The target is an N-acetyltransferase from a Chloroflexota bacterium: MNDTPGEGPRIVDAPDAGRYEARLDGQLVGFSEYRLRQDRIIFVHTVVLPEFEGRGFGSRLAAGALDDARARGLSVVPRCPFIAAYIRGHPAYADLVSGSAGEGPAQPAVD

The starting binder is a nanobody (VHH): QVQLQESGGGLVQPGGSLRLSCAASGTSSSLFFLGWYRQAPGKERELVASIFRNGKTNYAESVEGRFTISRDNVKNTLYLQMNSLKPEDTAMYYCRDFIENSWGQGTQVTVSS

Computed backbone of the complex, before any changes:
């Protein structure tokens, strides 16, 4: 199977704008805004333009952004509700999430 | 290409109101998606509200019910009506065109007793 261009939007990093962008034939169809730190990326705001909603483009954007963060060795802080929900539904990305270390158990010692 | 100019900031007491304006110039396609951000001293810039040309809006949880974003597509002007203002709303407010990634110069809002 060859790498086939052009199916669905391309997910690209746009560091001058502080966001990942989803583009379909050059047209911006969505973005995921972030704040970048030395060892982590904080996702703050995700938008799919209304005329492109319901086509799976938000999921493509989340997956592309999270895959890129992994490739760059960044941990993820999902302040954006969309990205947070996406990670909950796709546990393969759970290892990227940076969180505060627990100070003690959050659950009782028995089930 | 889009040029943005904010106005309407000022000093106001808690509970008061202000209306911010942002004059935008550009093609109709470049004004498709606009919004307001704010930045308080020592904090990062944060989204306040956004609006598509078709009128669909989005609000930060901290301002929902108190702020109203609107636009006049004839005058190419974006508005932010801010009611029930609180000291934590004190910030420099910026207008943004999301498609072109263009920013205005900002207008200061100060809420103090």
């Amino acid at each position: 199977m060859n790498d086939t261009p052009g199916e669905g939007p391309r997910i690209v990093d746009a560091p001058d704008a502080g966001r990942y962008e989803a583009r379909l034939d050059g047209q911006l169809v969505g973005f995921s805004e972030y704040r970048l730190r030395q060892d982590r990326i904080i996702f703050v705001h995700t938008v799919v333009l209304p005329e492109f909603e319901g086509r799976g483009f938000g999921s493509r954007l989340a997956a592309g952004a999270l895959d890129d963060a992994r490739a760059r060795g960044l941990s993820v802080v999902p302040r954006c509700p969309f990205i947070a929900a996406y990670i909950r539904g796709h546990p393969a990305y759970a290892d990227l999430v940076s969180g505060s270390a627990g100070e003690g158990p959050a659950q009782p010692a028995v089930d | 290409q889009v040029q943005l100019q904010e106005s309407g900031g000022g000093l106001v007491q808690p509970g008061g109101s202000l209306r911010l304006s942002c004059a935008a110039s550009g093609t109709s396609s470049s004004l498709f998606f606009l919004g307001w951000y704010r930045q308080a001293p020592g904090k990062e810039r944060e989204l306040v509200a956004s609006i598509f040309r078709n009128g669909k809006t989005n609000y930060a949880e901290s301002v929902e019910g108190r702020f109203t974003i609107s636009r006049d597509n004839v005058k190419n002007t974006l508005y932010l009506q801010m009611n029930s203002l609180k000291p934590e709303d004190t910030a420099m407010y910026y207008c943004r065109d999301f498609i072109e990634n263009s920013w205005g110069q900002g207008t200061q809002v100060t809420v103090s007793s």

Residues are numbered sequentially along each chain, without an antibody numbering scheme. Every structure and binding outcome here is computed rather than measured.

The site centres on target strands bearing Phe31, His45 and Val47, with Leu49 and Pro50 in the adjoining loop. The binder covers this largely nonpolar patch with Phe32 and Phe33 from CDR1, Phe52 from CDR2, Phe98 and Ile99 from CDR3, and framework Leu47. The site is also rich in charge. Target Glu33 pairs with binder Arg96 and hydrogen-bonds to binder Tyr37, target Glu53 pairs with binder Lys56, and target Arg35 and Arg37 pair with binder Glu44. Each mutant is built on the working design, the best so far, and judged against it.

The first mutant combines phenylalanine 52 to leucine, lysine 56 to tryptophan and asparagine 101 to tryptophan: predicted binding worsens greatly. Originally, Phe52 lies against target Val47, Leu49 and Pro50, Lys56 in CDR2 forms its salt bridge, and Asn101 in CDR3 rests on target Ala17. The mutant cannot be placed reliably on the target, so its contacts are unknown, and no single mutation can take the blame.

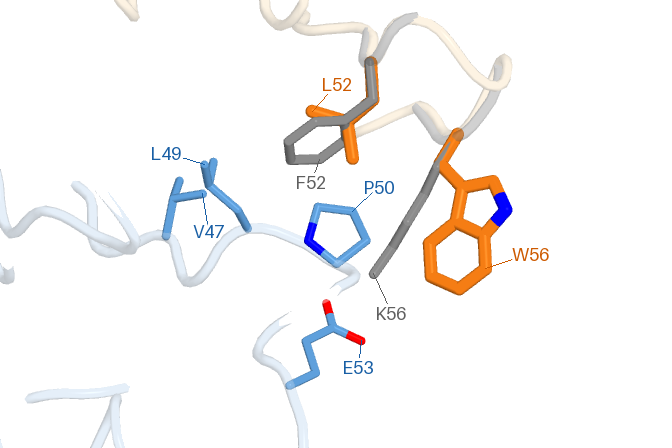
Phenylalanine 52 to leucine and lysine 56 to tryptophan, laid onto the earlier design's pose, with old side chains gray, new ones orange, and target Val47, Leu49, Pro50 and Glu53 blue. Throughout, dashed lines are the polar contacts of just the one model drawn; only those that persist from model to model count as bonds in the text.

Against the working design, a mutant carrying phenylalanine 52 to arginine, lysine 56 to methionine and phenylalanine 98 to glutamate loses heavily on predicted affinity. Phe98 normally touches target Phe31 and His45 and makes a backbone hydrogen bond to target Arg19. Replacing interface aromatics with charges while removing the lysine's charge is plausibly costly, but there is no dependable pose, and the effects cannot be separated.

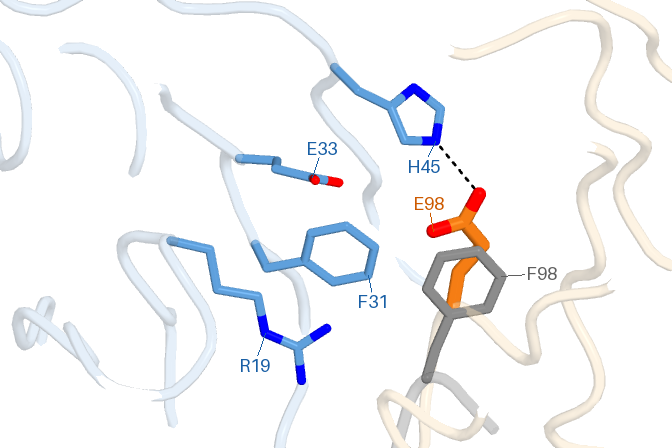
Phenylalanine 98 to glutamate, with target Arg19, Phe31, Glu33 and His45.

Relative to the working design, isoleucine 99 to leucine makes the nanobody a poorer predicted binder. Ile99 sits against target Leu49, whereas the mutant's placement is uncertain. The two side chains are equal in size and similarly hydrophobic, so shape may matter here: isoleucine branches next to the backbone, and leucine one carbon farther out.

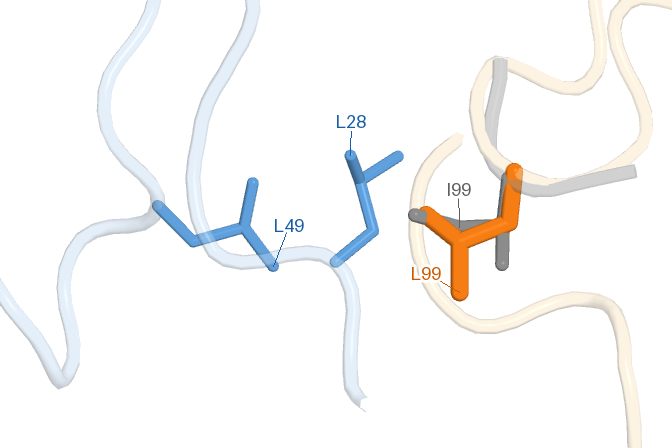
Isoleucine 99 to leucine, with target Leu28 and Leu49.

Next comes phenylalanine 33 to tyrosine: predicted binding improves greatly. The ring keeps its contacts with target Phe31 and Val47, and the residue gains a hydrogen bond to target His45. Tyrosine differs only by a hydroxyl, so the likely benefit is a polar interaction added without sacrificing nonpolar packing. This mutant becomes the working design.

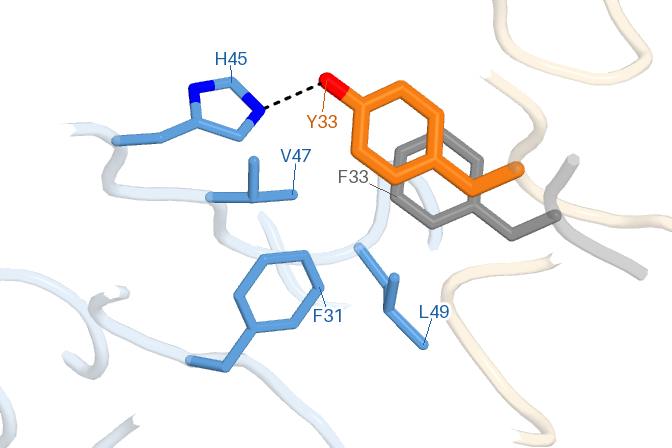
Phenylalanine 33 to tyrosine, with target Phe31, His45, Val47 and Leu49.

Against this new working design, the asparagine 101 to glycine mutant loses by a wide margin on computed affinity. Asn101 leans on Ala17 in a target helix, and no trustworthy complex emerges with glycine. Removing the side chain could cost that contact and also loosen CDR3, since glycine gives the backbone unusual freedom.

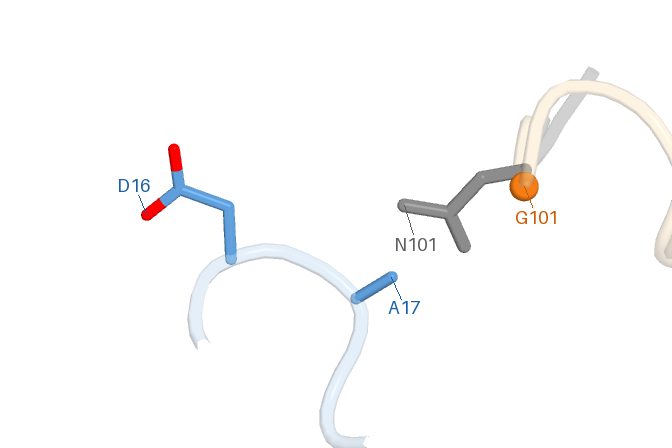
Asparagine 101 to glycine, with target Asp16 and Ala17.

Tyrosine 33 to lysine is predicted to make the nanobody a much poorer binder than the working design. Gone are the ring against target Phe31 and Val47 and the hydroxyl bonded to target His45, and the lysine's position is unresolved. A flexible, charged chain is probably ill suited to this mostly nonpolar spot.

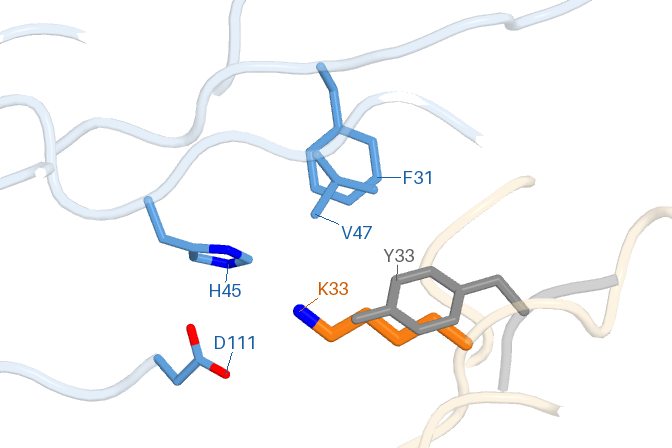
Tyrosine 33 to lysine, with target Phe31, His45, Val47 and Asp111.

With lysine 56 to histidine, modelled binding worsens sharply. Lys56 forms a salt bridge with Glu53 in a target loop, while His56 keeps no consistent contact with the target. Histidine is shorter and mostly uncharged at neutral pH, so it probably lacks both the reach and the charge for that pairing.

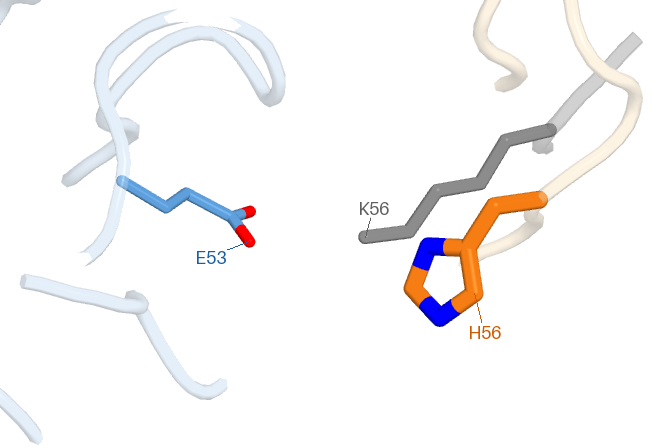
Lysine 56 to histidine, with target Glu53.

Against the working design, the arginine 96 to serine mutant falls far behind on predicted affinity. Arg96, in CDR3, pairs with target Glu33 and hydrogen-bonds to the backbone of target Ala17, although it lies near the like charge of target Arg19. Serine makes no lasting contact. Elsewhere, binder Arg45 picks up a salt bridge to Glu33 while approaching target Arg35, and binder Ile99 gains a backbone hydrogen bond to Arg19. These adjustments apparently fall short of replacing the arginine.

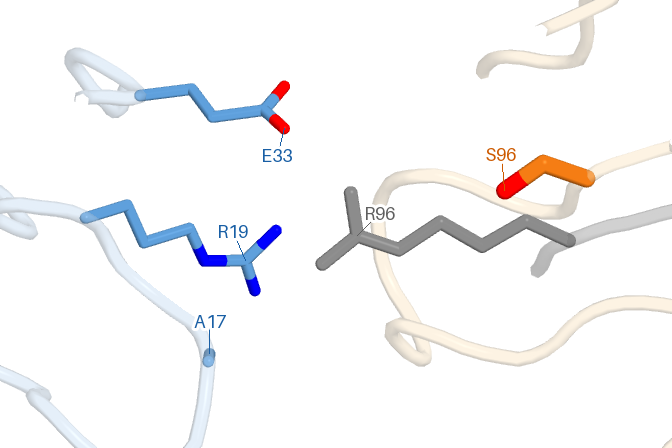
Arginine 96 to serine, with target Ala17, Arg19 and Glu33.

Isoleucine 99 to glutamine yields a much poorer predicted binder than the working design. Where isoleucine presses against target Leu49, glutamine only grazes target Arg19 and Leu28. Binder Tyr37 also loses its packing against target Glu33. A polar amide seems a weak substitute for a hydrocarbon beside these leucines.

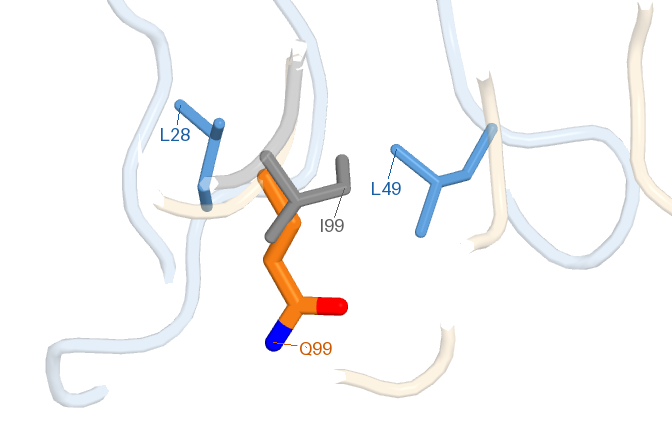
Isoleucine 99 to glutamine, with target Leu28 and Leu49.

The next mutation is tyrosine 33 to leucine: computed binding worsens greatly. Leucine still touches target Phe31 and Val47 but cannot make the hydrogen bond to target His45. Together with the earlier comparison of phenylalanine and tyrosine, this suggests that nonpolar contact supplies only part of this position's value.

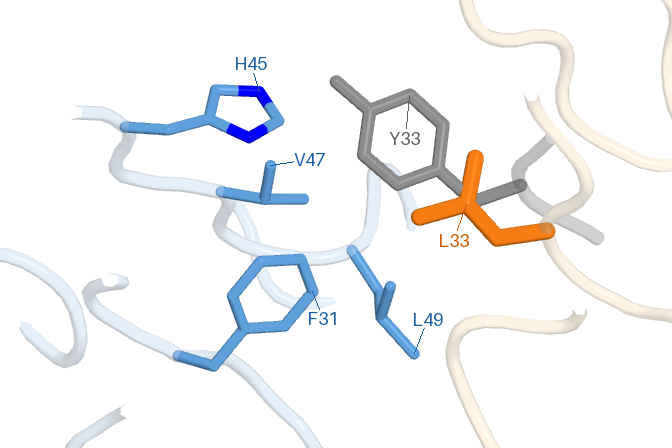
Tyrosine 33 to leucine, with target Phe31, His45, Val47 and Leu49.

Set against the working design, the arginine 96 to tryptophan mutant loses heavily on expected affinity. Arginine's links to target Glu33 and Ala17 give way to a complex too uncertain to interpret. Since both small serine and bulky tryptophan fare poorly, positive charge and hydrogen bonding probably matter more here than filling space.

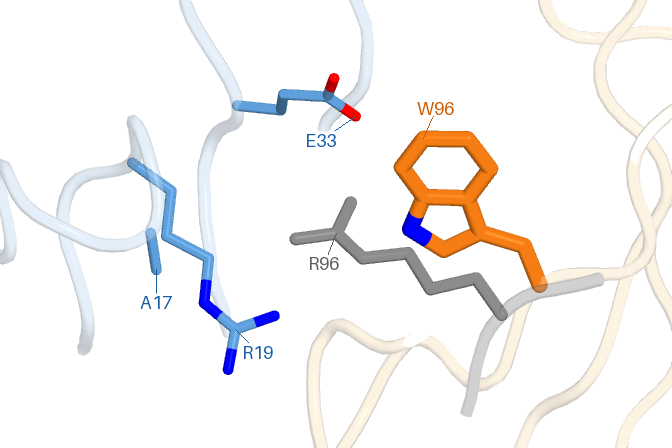
Arginine 96 to tryptophan, with target Ala17, Arg19 and Glu33.

Relative to the working design, phenylalanine 32 to lysine makes the nanobody a better predicted binder. By this stage Phe32 only brushes target Glu51, whereas lysine forms a salt bridge with it. Binder Ile99 also gains contact with target Leu28. In exchange, binder Glu44 loses its packing against target Arg35, and binder Lys56 loses its salt bridge to target Glu53. Matching the acidic loop with a new positive charge appears worth the trade, and Lys32 joins Tyr33 in the working design.

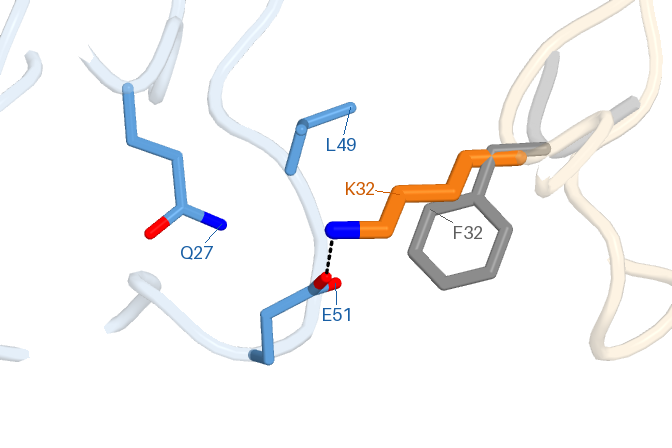
Phenylalanine 32 to lysine, with target Gln27, Leu49 and Glu51.

For asparagine 58 to phenylalanine, predicted binding holds about level. This CDR2 asparagine scarcely reaches target His45, while the phenylalanine ring settles against it. The contacts do not explain why the added packing brings no clear gain. The working design keeps Asn58.

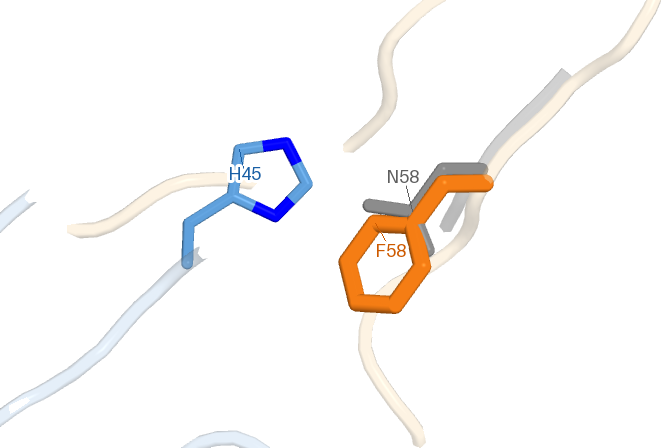
Asparagine 58 to phenylalanine, with target His45.

Against the working design, the phenylalanine 52 to valine mutant loses a great deal of modelled affinity. Phe52 spans target Val47, Leu49 and Pro50, but valine reaches only Pro50. Both side chains are hydrophobic, so the loss probably reflects how much less of this surface the smaller one can cover.

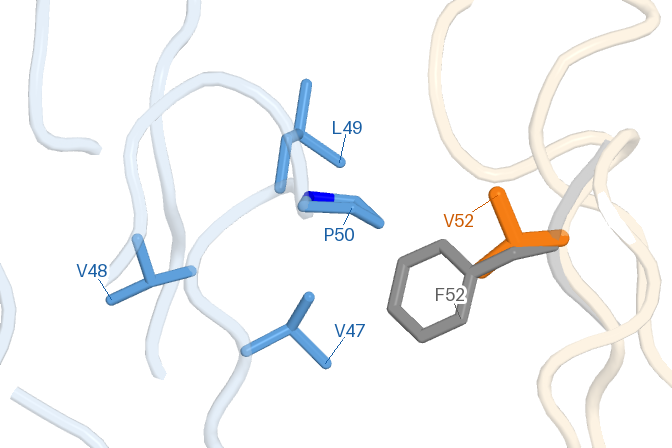
Phenylalanine 52 to valine, with target Val47, Val48, Leu49 and Pro50.

Tyrosine 33 to glutamate is expected to make a far poorer binder than the working design. Tyr33 now lies against target Phe31, His45 and Val47 as well as hydrogen-bonding to His45. Glutamate retains the hydrogen bond and loses the packing, while binder Lys56 regains its salt bridge to target Glu53. This complements the leucine result: the hydrogen bond alone also seems insufficient.

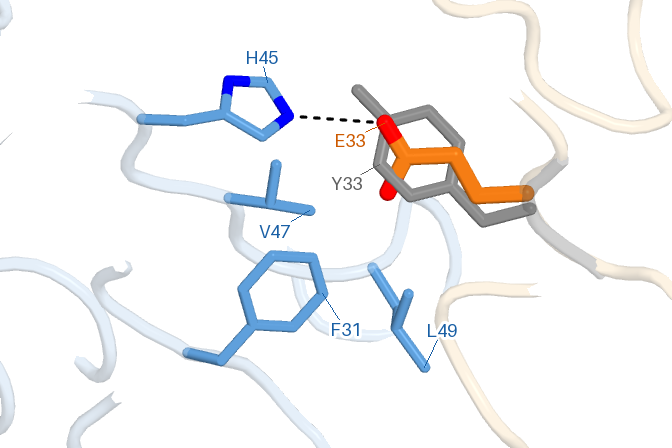
Tyrosine 33 to glutamate, with target Phe31, His45, Val47 and Leu49.

When the mutation is tyrosine 33 to asparagine, predicted binding worsens greatly. No reliable pose shows what replaces the contacts with target Phe31, His45 and Val47. Asparagine can form hydrogen bonds, but it is probably too short and polar to cover the surface beneath the ring.

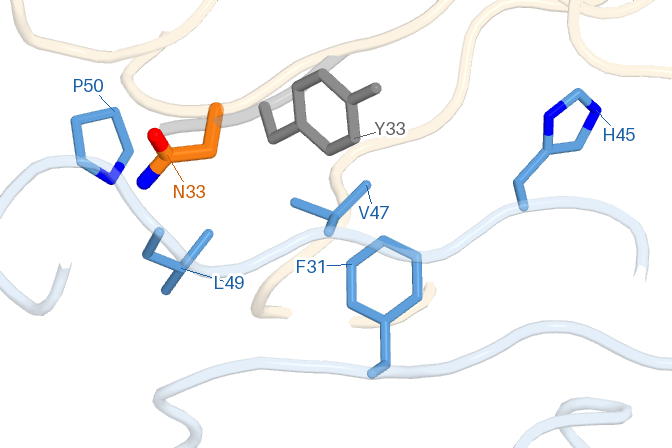
Tyrosine 33 to asparagine, with target Phe31, His45, Val47, Leu49 and Pro50.

The tyrosine 33 to proline mutant trails the working design by a large margin in computed affinity. Its position on the target is uncertain. Proline offers neither an aromatic face for target Phe31 and Val47 nor a hydroxyl for His45, and its constrained backbone may also distort CDR1.

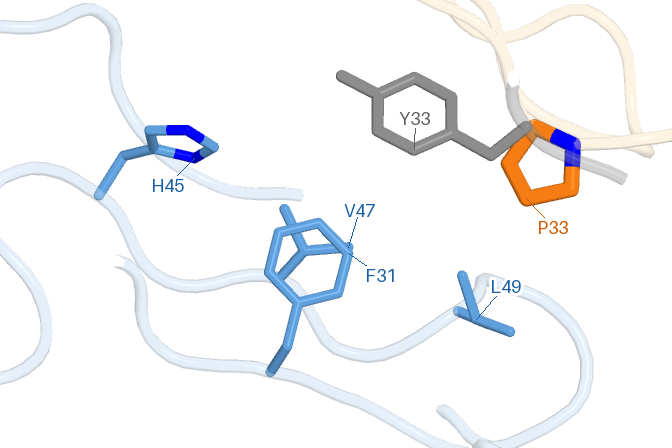
Tyrosine 33 to proline, with target Phe31, His45, Val47 and Leu49.

Relative to the working design, lysine 56 to arginine, asparagine 58 to phenylalanine and isoleucine 99 to valine together make a better predicted binder. Arg56 restores the salt bridge to target Glu53, which Lys56 only skims. Phe58 rests against target His45, and Val99 preserves isoleucine's contacts with target Leu28 and Leu49. The salt bridge is a plausible contributor, given that Phe58 alone changes little, but neither Arg56 nor Val99 is tested separately, so the gain belongs to the combination. All three are kept.

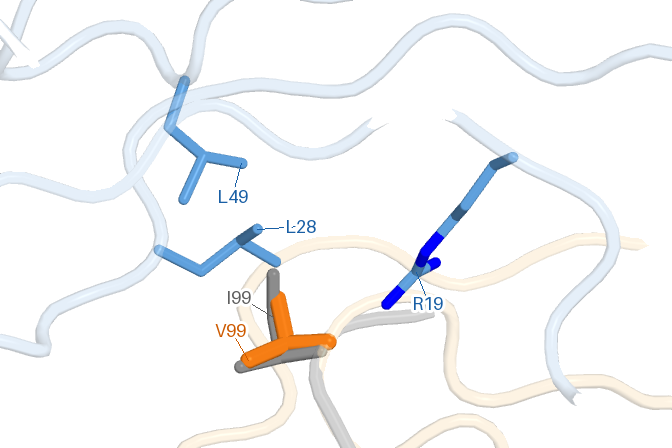
Isoleucine 99 to valine, with target Arg19, Leu28 and Leu49.

This mutant is the best design overall. It carries Lys32, Tyr33, Arg56, Phe58 and Val99, has a confidently modelled interface, and is predicted to bind far better than the starting nanobody.

Its sequence is: QVQLQESGGGLVQPGGSLRLSCAASGTSSSLKYLGWYRQAPGKERELVASIFRNGRTFYAESVEGRFTISRDNVKNTLYLQMNSLKPEDTAMYYCRDFVENSWGQGTQVTVSS

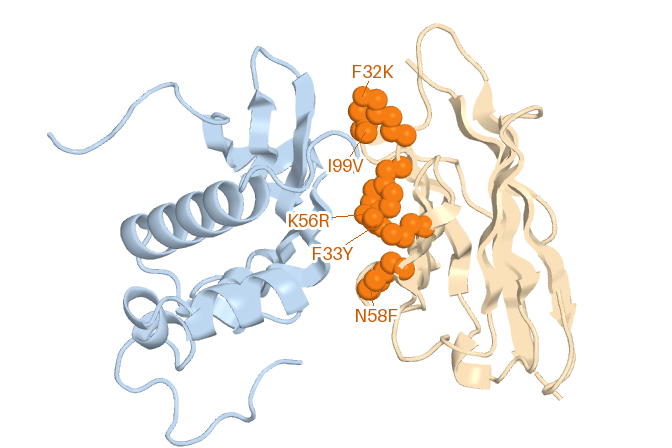
The whole final complex, with the target pale blue, the binder pale orange and side chains that differ from the start as orange spheres.

Against this target, the predictions favor a binder with an aromatic centre and well-matched charges around it. Binder position 33 gives the clearest lesson: of the residues tried, only tyrosine is seen both to cover target Phe31 and Val47 and to hydrogen-bond to His45. Position 52 prefers a broad ring across target Val47, Leu49 and Pro50. Position 99 appears to suit a hydrophobic side chain branched next to the backbone, isoleucine or valine, beside target Leu28 and Leu49.

Long, positive side chains are favored at binder positions 96, 32 and 56, facing target Glu33, Glu51 and Glu53 respectively, although the last pairing can lapse in a design that improves overall. Binder Asn101 is worth keeping, and Phe58 is tolerated. Binder Phe98 and framework Tyr37, Glu44, Arg45 and Leu47 remain in contact with the target, but none is tested alone. The predictions argue against giving up the ring at 33 or 52, removing the positive charge at 56 or 96, placing leucine or glutamine at 99, and reducing 101 to glycine.